# Substitutions in a minibinder against a polyketide cyclase/dehydrase

Target, a polyketide cyclase/dehydrase from Actinomycetes: MTDIEIQHTFPASADTVWSWIGRTGDIASWIPAITTSRVDEDNVRHVVFADGEPARERITAFADDARTYTYTYIDGPLPLKHYESTISVTESTDGGADVRWAASFGAESAEVEAELATAISGIYSDALAELENQIGAA

Starting 93-residue minibinder: QLPFFNFKGVSKRLLKILLSFYVPRFERKANREAEKNGDGPSPESRRKAYAILIKHLIEQGVLDPDNPKDRKKIEAFEKADFTQEEFIRILLQ

Backbone model:
């Protein structure tokens, strides 16, 4: 098992940032790796990656007022075991927003865990940078 | 300028994951540049994105233009238009 955490500060307000992040079925709009996304009535998020591979996640907790949600990985192309991830938006001291995106997971070996930790950390960080670019363009 | 992940020495599994993120990101950047010039998304903007990514992969040693297999990939990308899915698949062959 390994843990990762990424933090990113936005000049935009927490409500503005959460208006993107909190739409759990619309993550294809801001995560470059995802071409389509939707959440069904059972809180299962269905995504398709840019390489055409599908994946399923489960939204296990959602707190709109606290600007946070948690999700798990059901299946897909990533060789993850017991993946749980939480993304949260809080107000920063200067009127912007701080996003924390943290996950815990295992894999078939420590080598695969380390590779996934590197990949997912980079993907989290770069997705938040892309979201900032999109918010600034809107 | 977008940050660019260093792909050197990564496993094929990790490379697939990273390409699924970076190929669309480079395409989004190319489309934004086209829009500034009054153009829209096009096969040309997609080809520009792929050329930039290929250049980075060559610089990092992930693609070797002196290797016949890698040269065939580079030449294929210069000659034809590919979807993101096709481009990623060919890179991983």
């Amino acid at each position: 098992m390994t843990d990762i955490e990424i933090q990113h500060t936005f000049p935009a307000s927490a409500d503005t940032v959460w208006s993107w992040i909190g739409r759990t079925g619309d993550i294809a709009s801001w995560i470059p790796a995802i071409t389509t996304s939707r959440v069904d009535e059972d809180n299962v998020r269905h995504v398709v990656f840019a390489d055409g591979e599908p994946a399923r996640e489960r939204i296990t907790a959602f707190a709109d007022d606290a600007r946070t949600y948690t999700y798990t990985y059901i299946d897909g192309p990533l060789p993850l075991k017991h993946y749980e991830s939480t993304i949260s938006v809080t107000e920063s001291t200067d009127g912007g927003a701080d996003v924390r995106w943290a996950a815990s997971f295992g894999a078939e070996s420590a080598e695969v865990e380390a590779e996934l930790a590197t990949a997912i950390s980079g993907i989290y960080s770069d997705a938040l940078a892309e979201l900032e670019n999109q918010i600034g363009a809107a | 300028q977008l940050p660019f992940f260093n792909f050197k020495g990564v496993s094929k599994r990790l490379l697939k994951i990273l390409l699924s993120f970076y190929v669309p990101r480079f395409e989004r950047k190319a489309n934004r540049e086209a829009e500034k010039n009054g153009d829209g998304p096009s096969p040309e903007s997609r080809r520009k994105a792929y050329a930039i990514l290929i250049k980075h992969l060559i610089e990092q040693g992930v693609l070797d233009p002196d290797n016949p297999k890698d040269r065939k990939k580079i030449e294929a990308f210069e000659k034809a238009d590919f979807t993101q899915e096709e481009f990623i698949r060919i890179l991983l062959q």

The binder's helix 1 lies across nonpolar target residues, including P32, L78 and I123, bordered by acidic D51, E53, E115, D126 and E130. The preceding loop and helix 4 also reach the target.

All structures and binding outcomes here are computed predictions, not assay measurements. Each trial makes substitutions in the parent, the best binder so far.

## Trial 1: K16R + S20T + P24A

Q: True or false: K16R + S20T + P24A strengthens predicted binding.

A: False; predicted binding weakens. In the parent's helix 1, K16 forms salt bridges with target D51 and E53, S20 hydrogen-bonds to D51, and P24 touches target P32 and A50. The variant cannot be placed reliably, leaving the cause unclear.

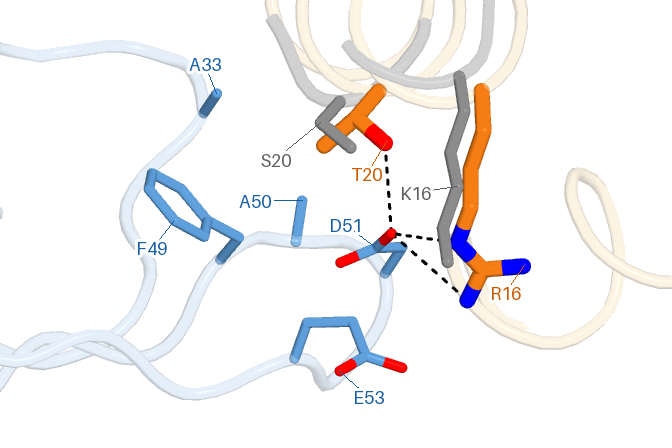
S20T and K16R near target D51 and E53, with old side chains gray, new ones orange and target residues blue. The close-ups each come from a single predicted structure, whose polar contacts are dashed; the description keeps to bonds found in a majority of the models.

## Trial 2: R13K + R32K

Q: If we introduce R13K + R32K, should we expect improvement?

A: No, expect a decline. These helix 1 arginines pair with target E108 and E130, respectively. Lysine keeps the charge but offers fewer hydrogen bonds, a possible explanation given no dependable pose to inspect.

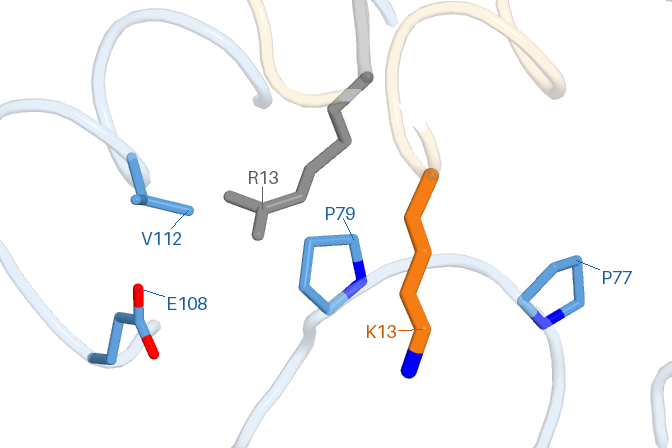
R13K near target P79 and E108.

## Trial 3: F5H + F21Y

Q: Which is predicted to bind more tightly, F5H + F21Y or the parent?

A: The parent. Its loop residue F5 touches target T118, while F21 in helix 1 covers target P32, A33, I123, D126 and A127. Both replacements add polarity, but the variant's uncertain placement implicates neither individually.

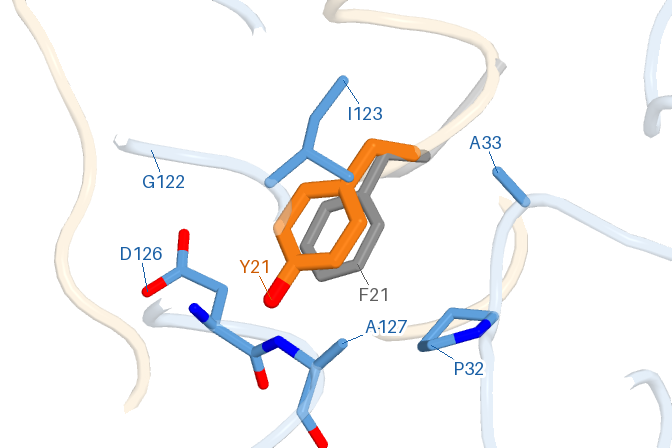
F21Y, overlaid on the parent's pose, near target P32, I123 and D126.

## Trial 4: R13M + K16H

Q: True or false: R13M + K16H improves predicted binding.

A: False; it is predicted to weaken. Methionine and mostly neutral histidine replace the charges facing target E108, D51 and E53. Reduced attraction may matter, although no convincing complex emerges and the earlier trials that kept these charges also declined.

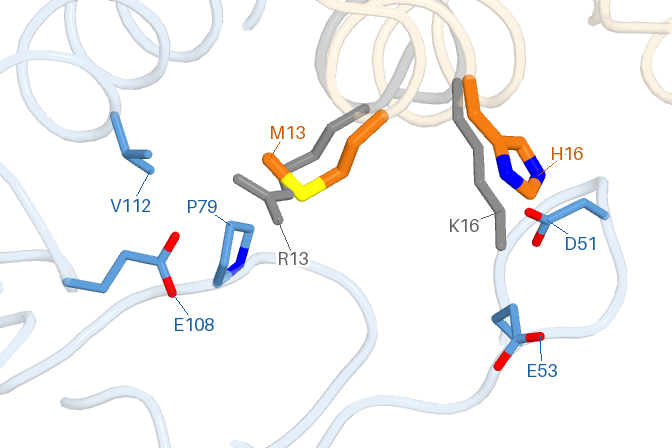
R13M and K16H near target D51, E53 and E108.

## Trial 5: L18M + F21R + R28K

Q: Should we expect L18M + F21R + R28K to help?

A: No, expect weaker binding. Along helix 1, L18 touches target A119, and R28 bonds to target E130 and the A28 backbone. Putting a charge at F21's largely nonpolar site is a plausible cost, but the variant's pose is unresolved.

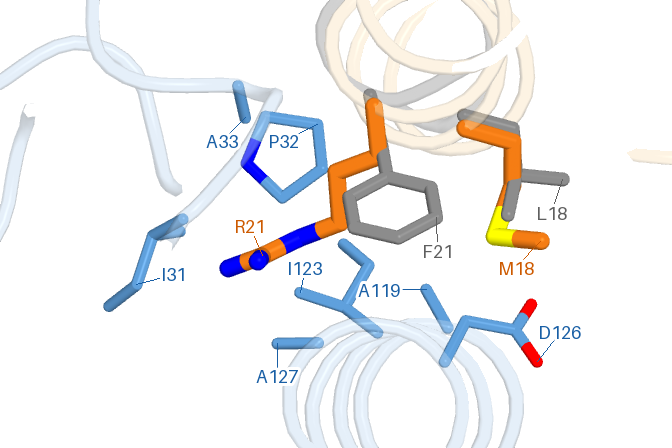
F21R and L18M, overlaid on the parent's pose, near target P32, A119 and I123.

## Trial 6: F5Q + F21Y + R25N

Q: Between F5Q + F21Y + R25N and the parent, which has tighter predicted binding?

A: Neither; they look equivalent, so the parent stays. Binder Q5 loses target T118. In helix 1, N25 keeps target P32 but gives up arginine's salt bridge to D126. Y21 retains phenylalanine's contacts and adds hydrogen bonds to the target backbone at D126 and A127, so tyrosine can fit here.

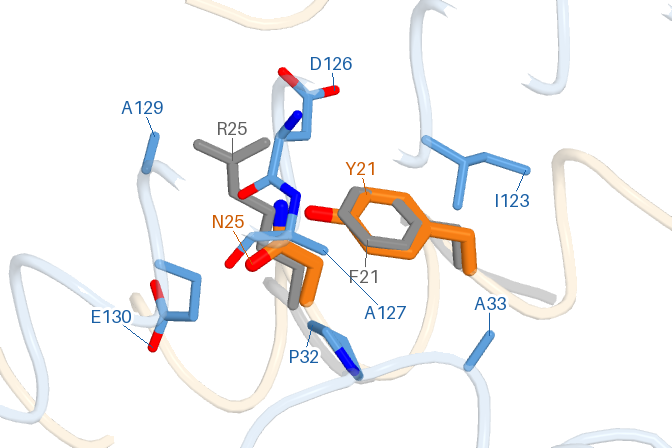
F21Y and R25N near target P32, D126 and A127.

## Trial 7: L14Y + I17M

Q: True or false: L14Y + I17M tightens predicted binding.

A: False; predicted binding drops. In helix 1, L14 rests against target E115 and A119, and I17 against L78. Bulky tyrosine or flexible methionine may fit poorly, but there is no trustworthy pose to check.

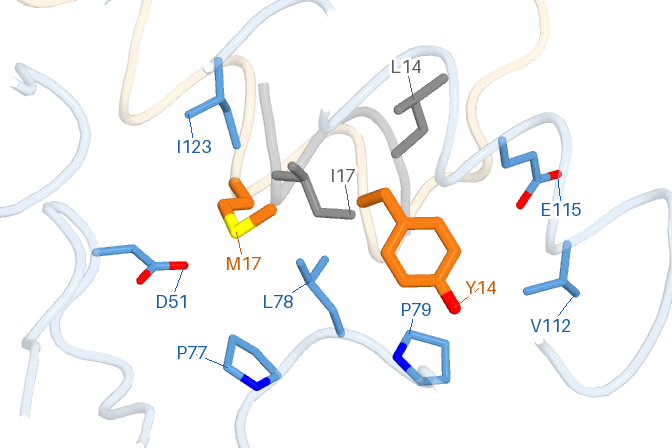
L14Y and I17M near target L78 and E115.

## Trial 8: F21L + R25K

Q: Would we expect a better binder from F21L + R25K?

A: No, expect a worse one. The parent's F21 and R25 both contact target P32 and D126. Leucine may cover less of that surface than a ring, though the variant finds no well-defined position.

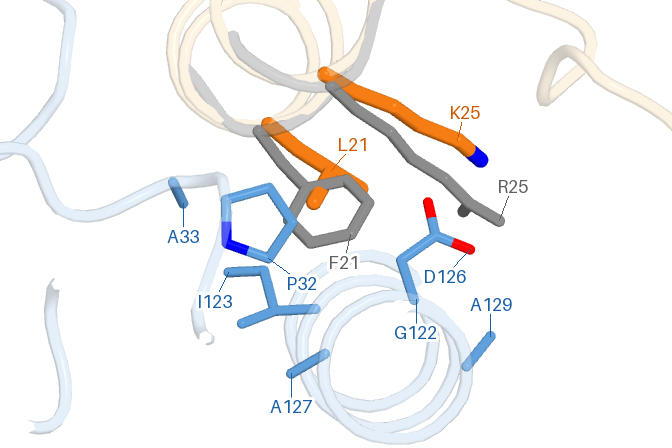
F21L and R25K near target P32, I123 and D126.

## Trial 9: R28H + E85K

Q: Which has stronger predicted binding, R28H + E85K or the parent?

A: Neither, and the parent is kept. Binder H28 rests on target P32, giving up arginine's bonds to A28 and E130. In helix 4, K85 only grazes target D51, which glutamate lay against. Binder K16 also loses its D51 salt bridge, suggesting these polar links are not indispensable.

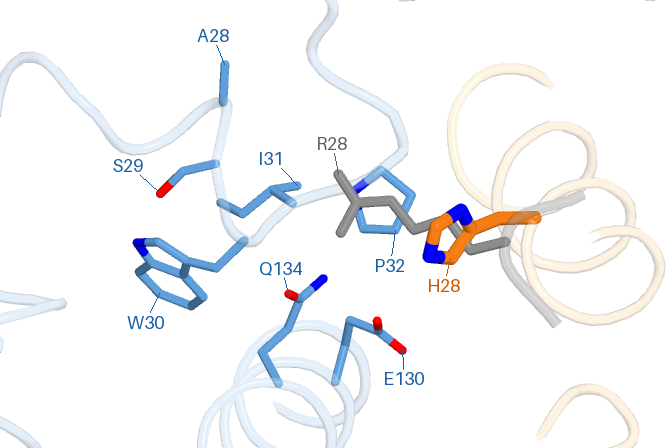
R28H near target A28, P32 and E130.

## Trial 10: R28N + I88V

Q: True or false: R28N + I88V strengthens predicted binding.

A: False; it is predicted to fall. Both side chains shorten: R28 reaches target A28 and E130, while I88 in helix 4 touches target A50 and D51. Without a reliable pose, the decline goes unexplained.

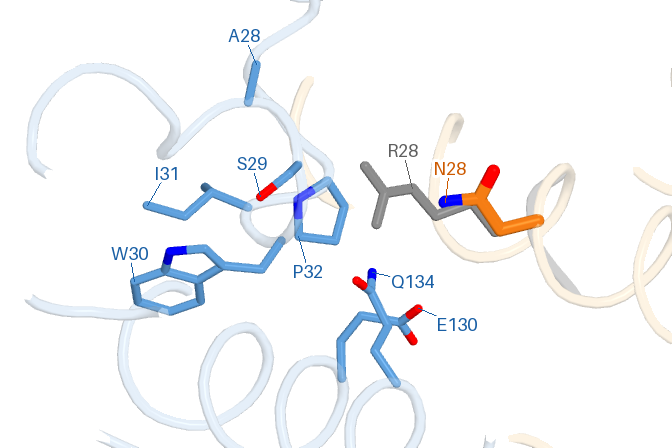
R28N, overlaid on the parent's pose, near target A28 and E130.

## Trial 11: V10F + R25L

Q: With V10F + R25L, should we expect improvement?

A: Yes, a large improvement is expected, and this becomes the parent. Loop residue V10 has no lasting target contact, whereas F10 lies against target E115, T118 and A119. Binder L25 gives up the D126 salt bridge, keeping target P32 and adding E130. Binder F5 shifts from target T118 to G122. Extra nonpolar burial probably helps, though neither substitution is tested alone.

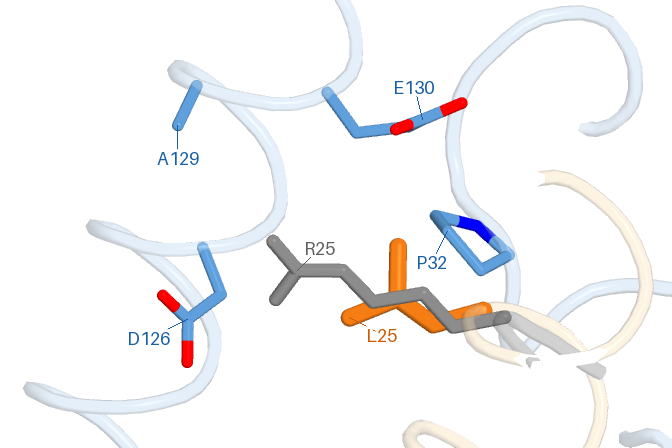
R25L near target P32, D126 and E130.

## Trial 12: I17V + F21L

Q: Which is predicted to hold the target more tightly, I17V + F21L or the parent?

A: The parent. Binder V17 keeps target L78 and adds P77, but L21 loses target D126 and A127. Both trials containing F21L decline, suggesting that this position needs a ring's breadth.

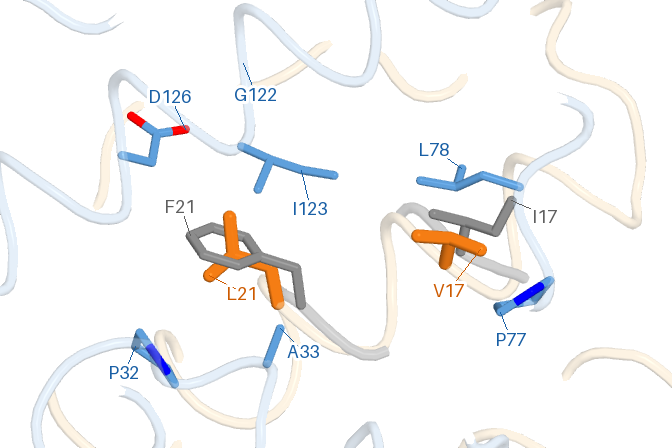
F21L and I17V near target L78, I123 and D126.

## Trial 13: S20N + R28M + I88Y

Q: True or false: S20N + R28M + I88Y improves predicted binding.

A: False; predicted binding is essentially unchanged, and the parent stays. Binder N20 adds a hydrogen bond to target D51, while Y88 loses touch with it. Binder M28 lies against target P32 and E130, giving up arginine's hydrogen bonds to Q134 and the backbone from A28 to I31. Gains and losses may cancel.

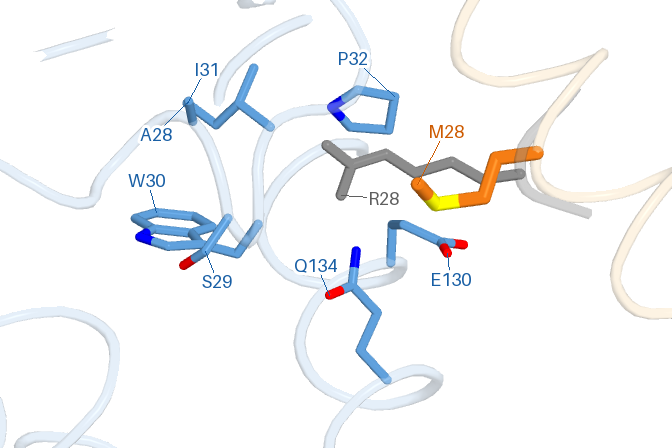
R28M near target P32, E130 and Q134.

## Trial 14: P3E + I17F + E85K

Q: If we introduce P3E + I17F + E85K, should we expect tighter binding?

A: Yes, improvement is expected, making this the parent. Where I17 touches only target L78, F17 also reaches F49, P77 and I123. Binder loop position 3 remains without stable contact, position 85 still touches target D51, and R13 loses its salt bridge to target E108. Fuller hydrophobic packing by F17 is the likeliest explanation, though it is not isolated.

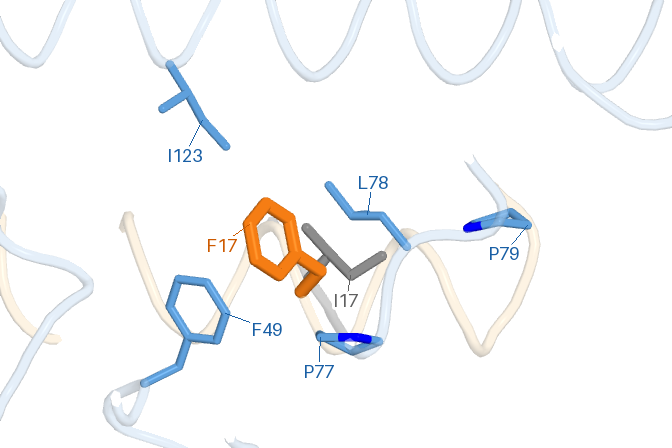
I17F near target F49, P77, L78 and I123.

## Trial 15: Q1W + F10Y + S11K

Q: Compare Q1W + F10Y + S11K with the parent: which has tighter predicted binding?

A: The parent does. In the binder's loop, Q1 merely brushes target A129, and W1 finds no stable partner. Y10 loses target T118, and K11 loses serine's backbone and side-chain hydrogen bonds to target E115. The loop probably sits less well despite lysine's complementary charge.

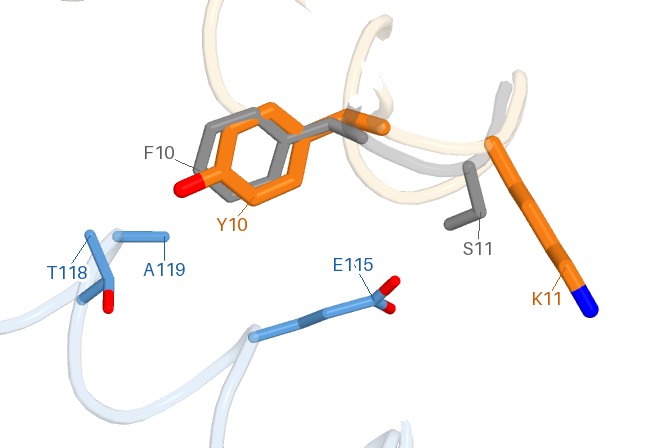
F10Y and S11K near target E115, T118 and A119.

## Trial 16: S20T + Q84L

Q: True or false: S20T + Q84L strengthens predicted binding.

A: False; predicted binding hardly changes, so the parent stays. Binder T20 adds contact with target F49 and A50 and a hydrogen bond to D51. Binder L84 settles against A50, which glutamine only skims. Meanwhile, binder K16 and P24 lose contact with target D51 and A50, respectively, perhaps offsetting the gains.

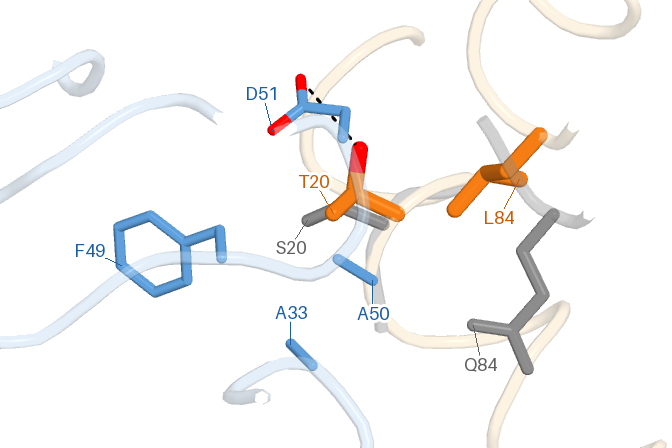
S20T and Q84L near target F49, A50 and D51.

## What this target wants

The best design carries P3E + V10F + I17F + R25L + E85K, and its predicted binding is far better than the starting binder's.

Final sequence: QLEFFNFKGFSKRLLKFLLSFYVPLFERKANREAEKNGDGPSPESRRKAYAILIKHLIEQGVLDPDNPKDRKKIEAFEKADFTQKEFIRILLQ

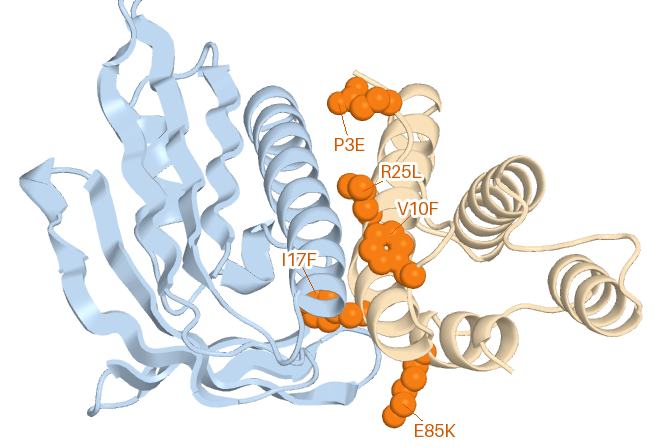
The final complex, with the target pale blue, the binder pale orange and side chains that differ from the start as orange spheres.

The predictions favor a nonpolar face along helix 1 and the preceding loop. Binder F10 covers target T118 and A119, F17 lies among target F49, L78 and I123, and F21 spans target P32 to A127. Binder leucines 14, 18 and 25 complete this surface.

Around it, the favored design has binder S11 and Y22 hydrogen-bonding to target E115 and D126, with K16 and R32 pairing with target E53 and E130. Binder positions 20, 28 and 85 accept some variety.

The predictions argue against leucine or arginine at binder position 21, against disturbing F10 and S11 together, and for caution with R13 and K16. Because substitutions come in groups, these preferences are inferences. Overall, even amid the target's acidic residues, broader nonpolar packing appears more useful than preserving every salt bridge.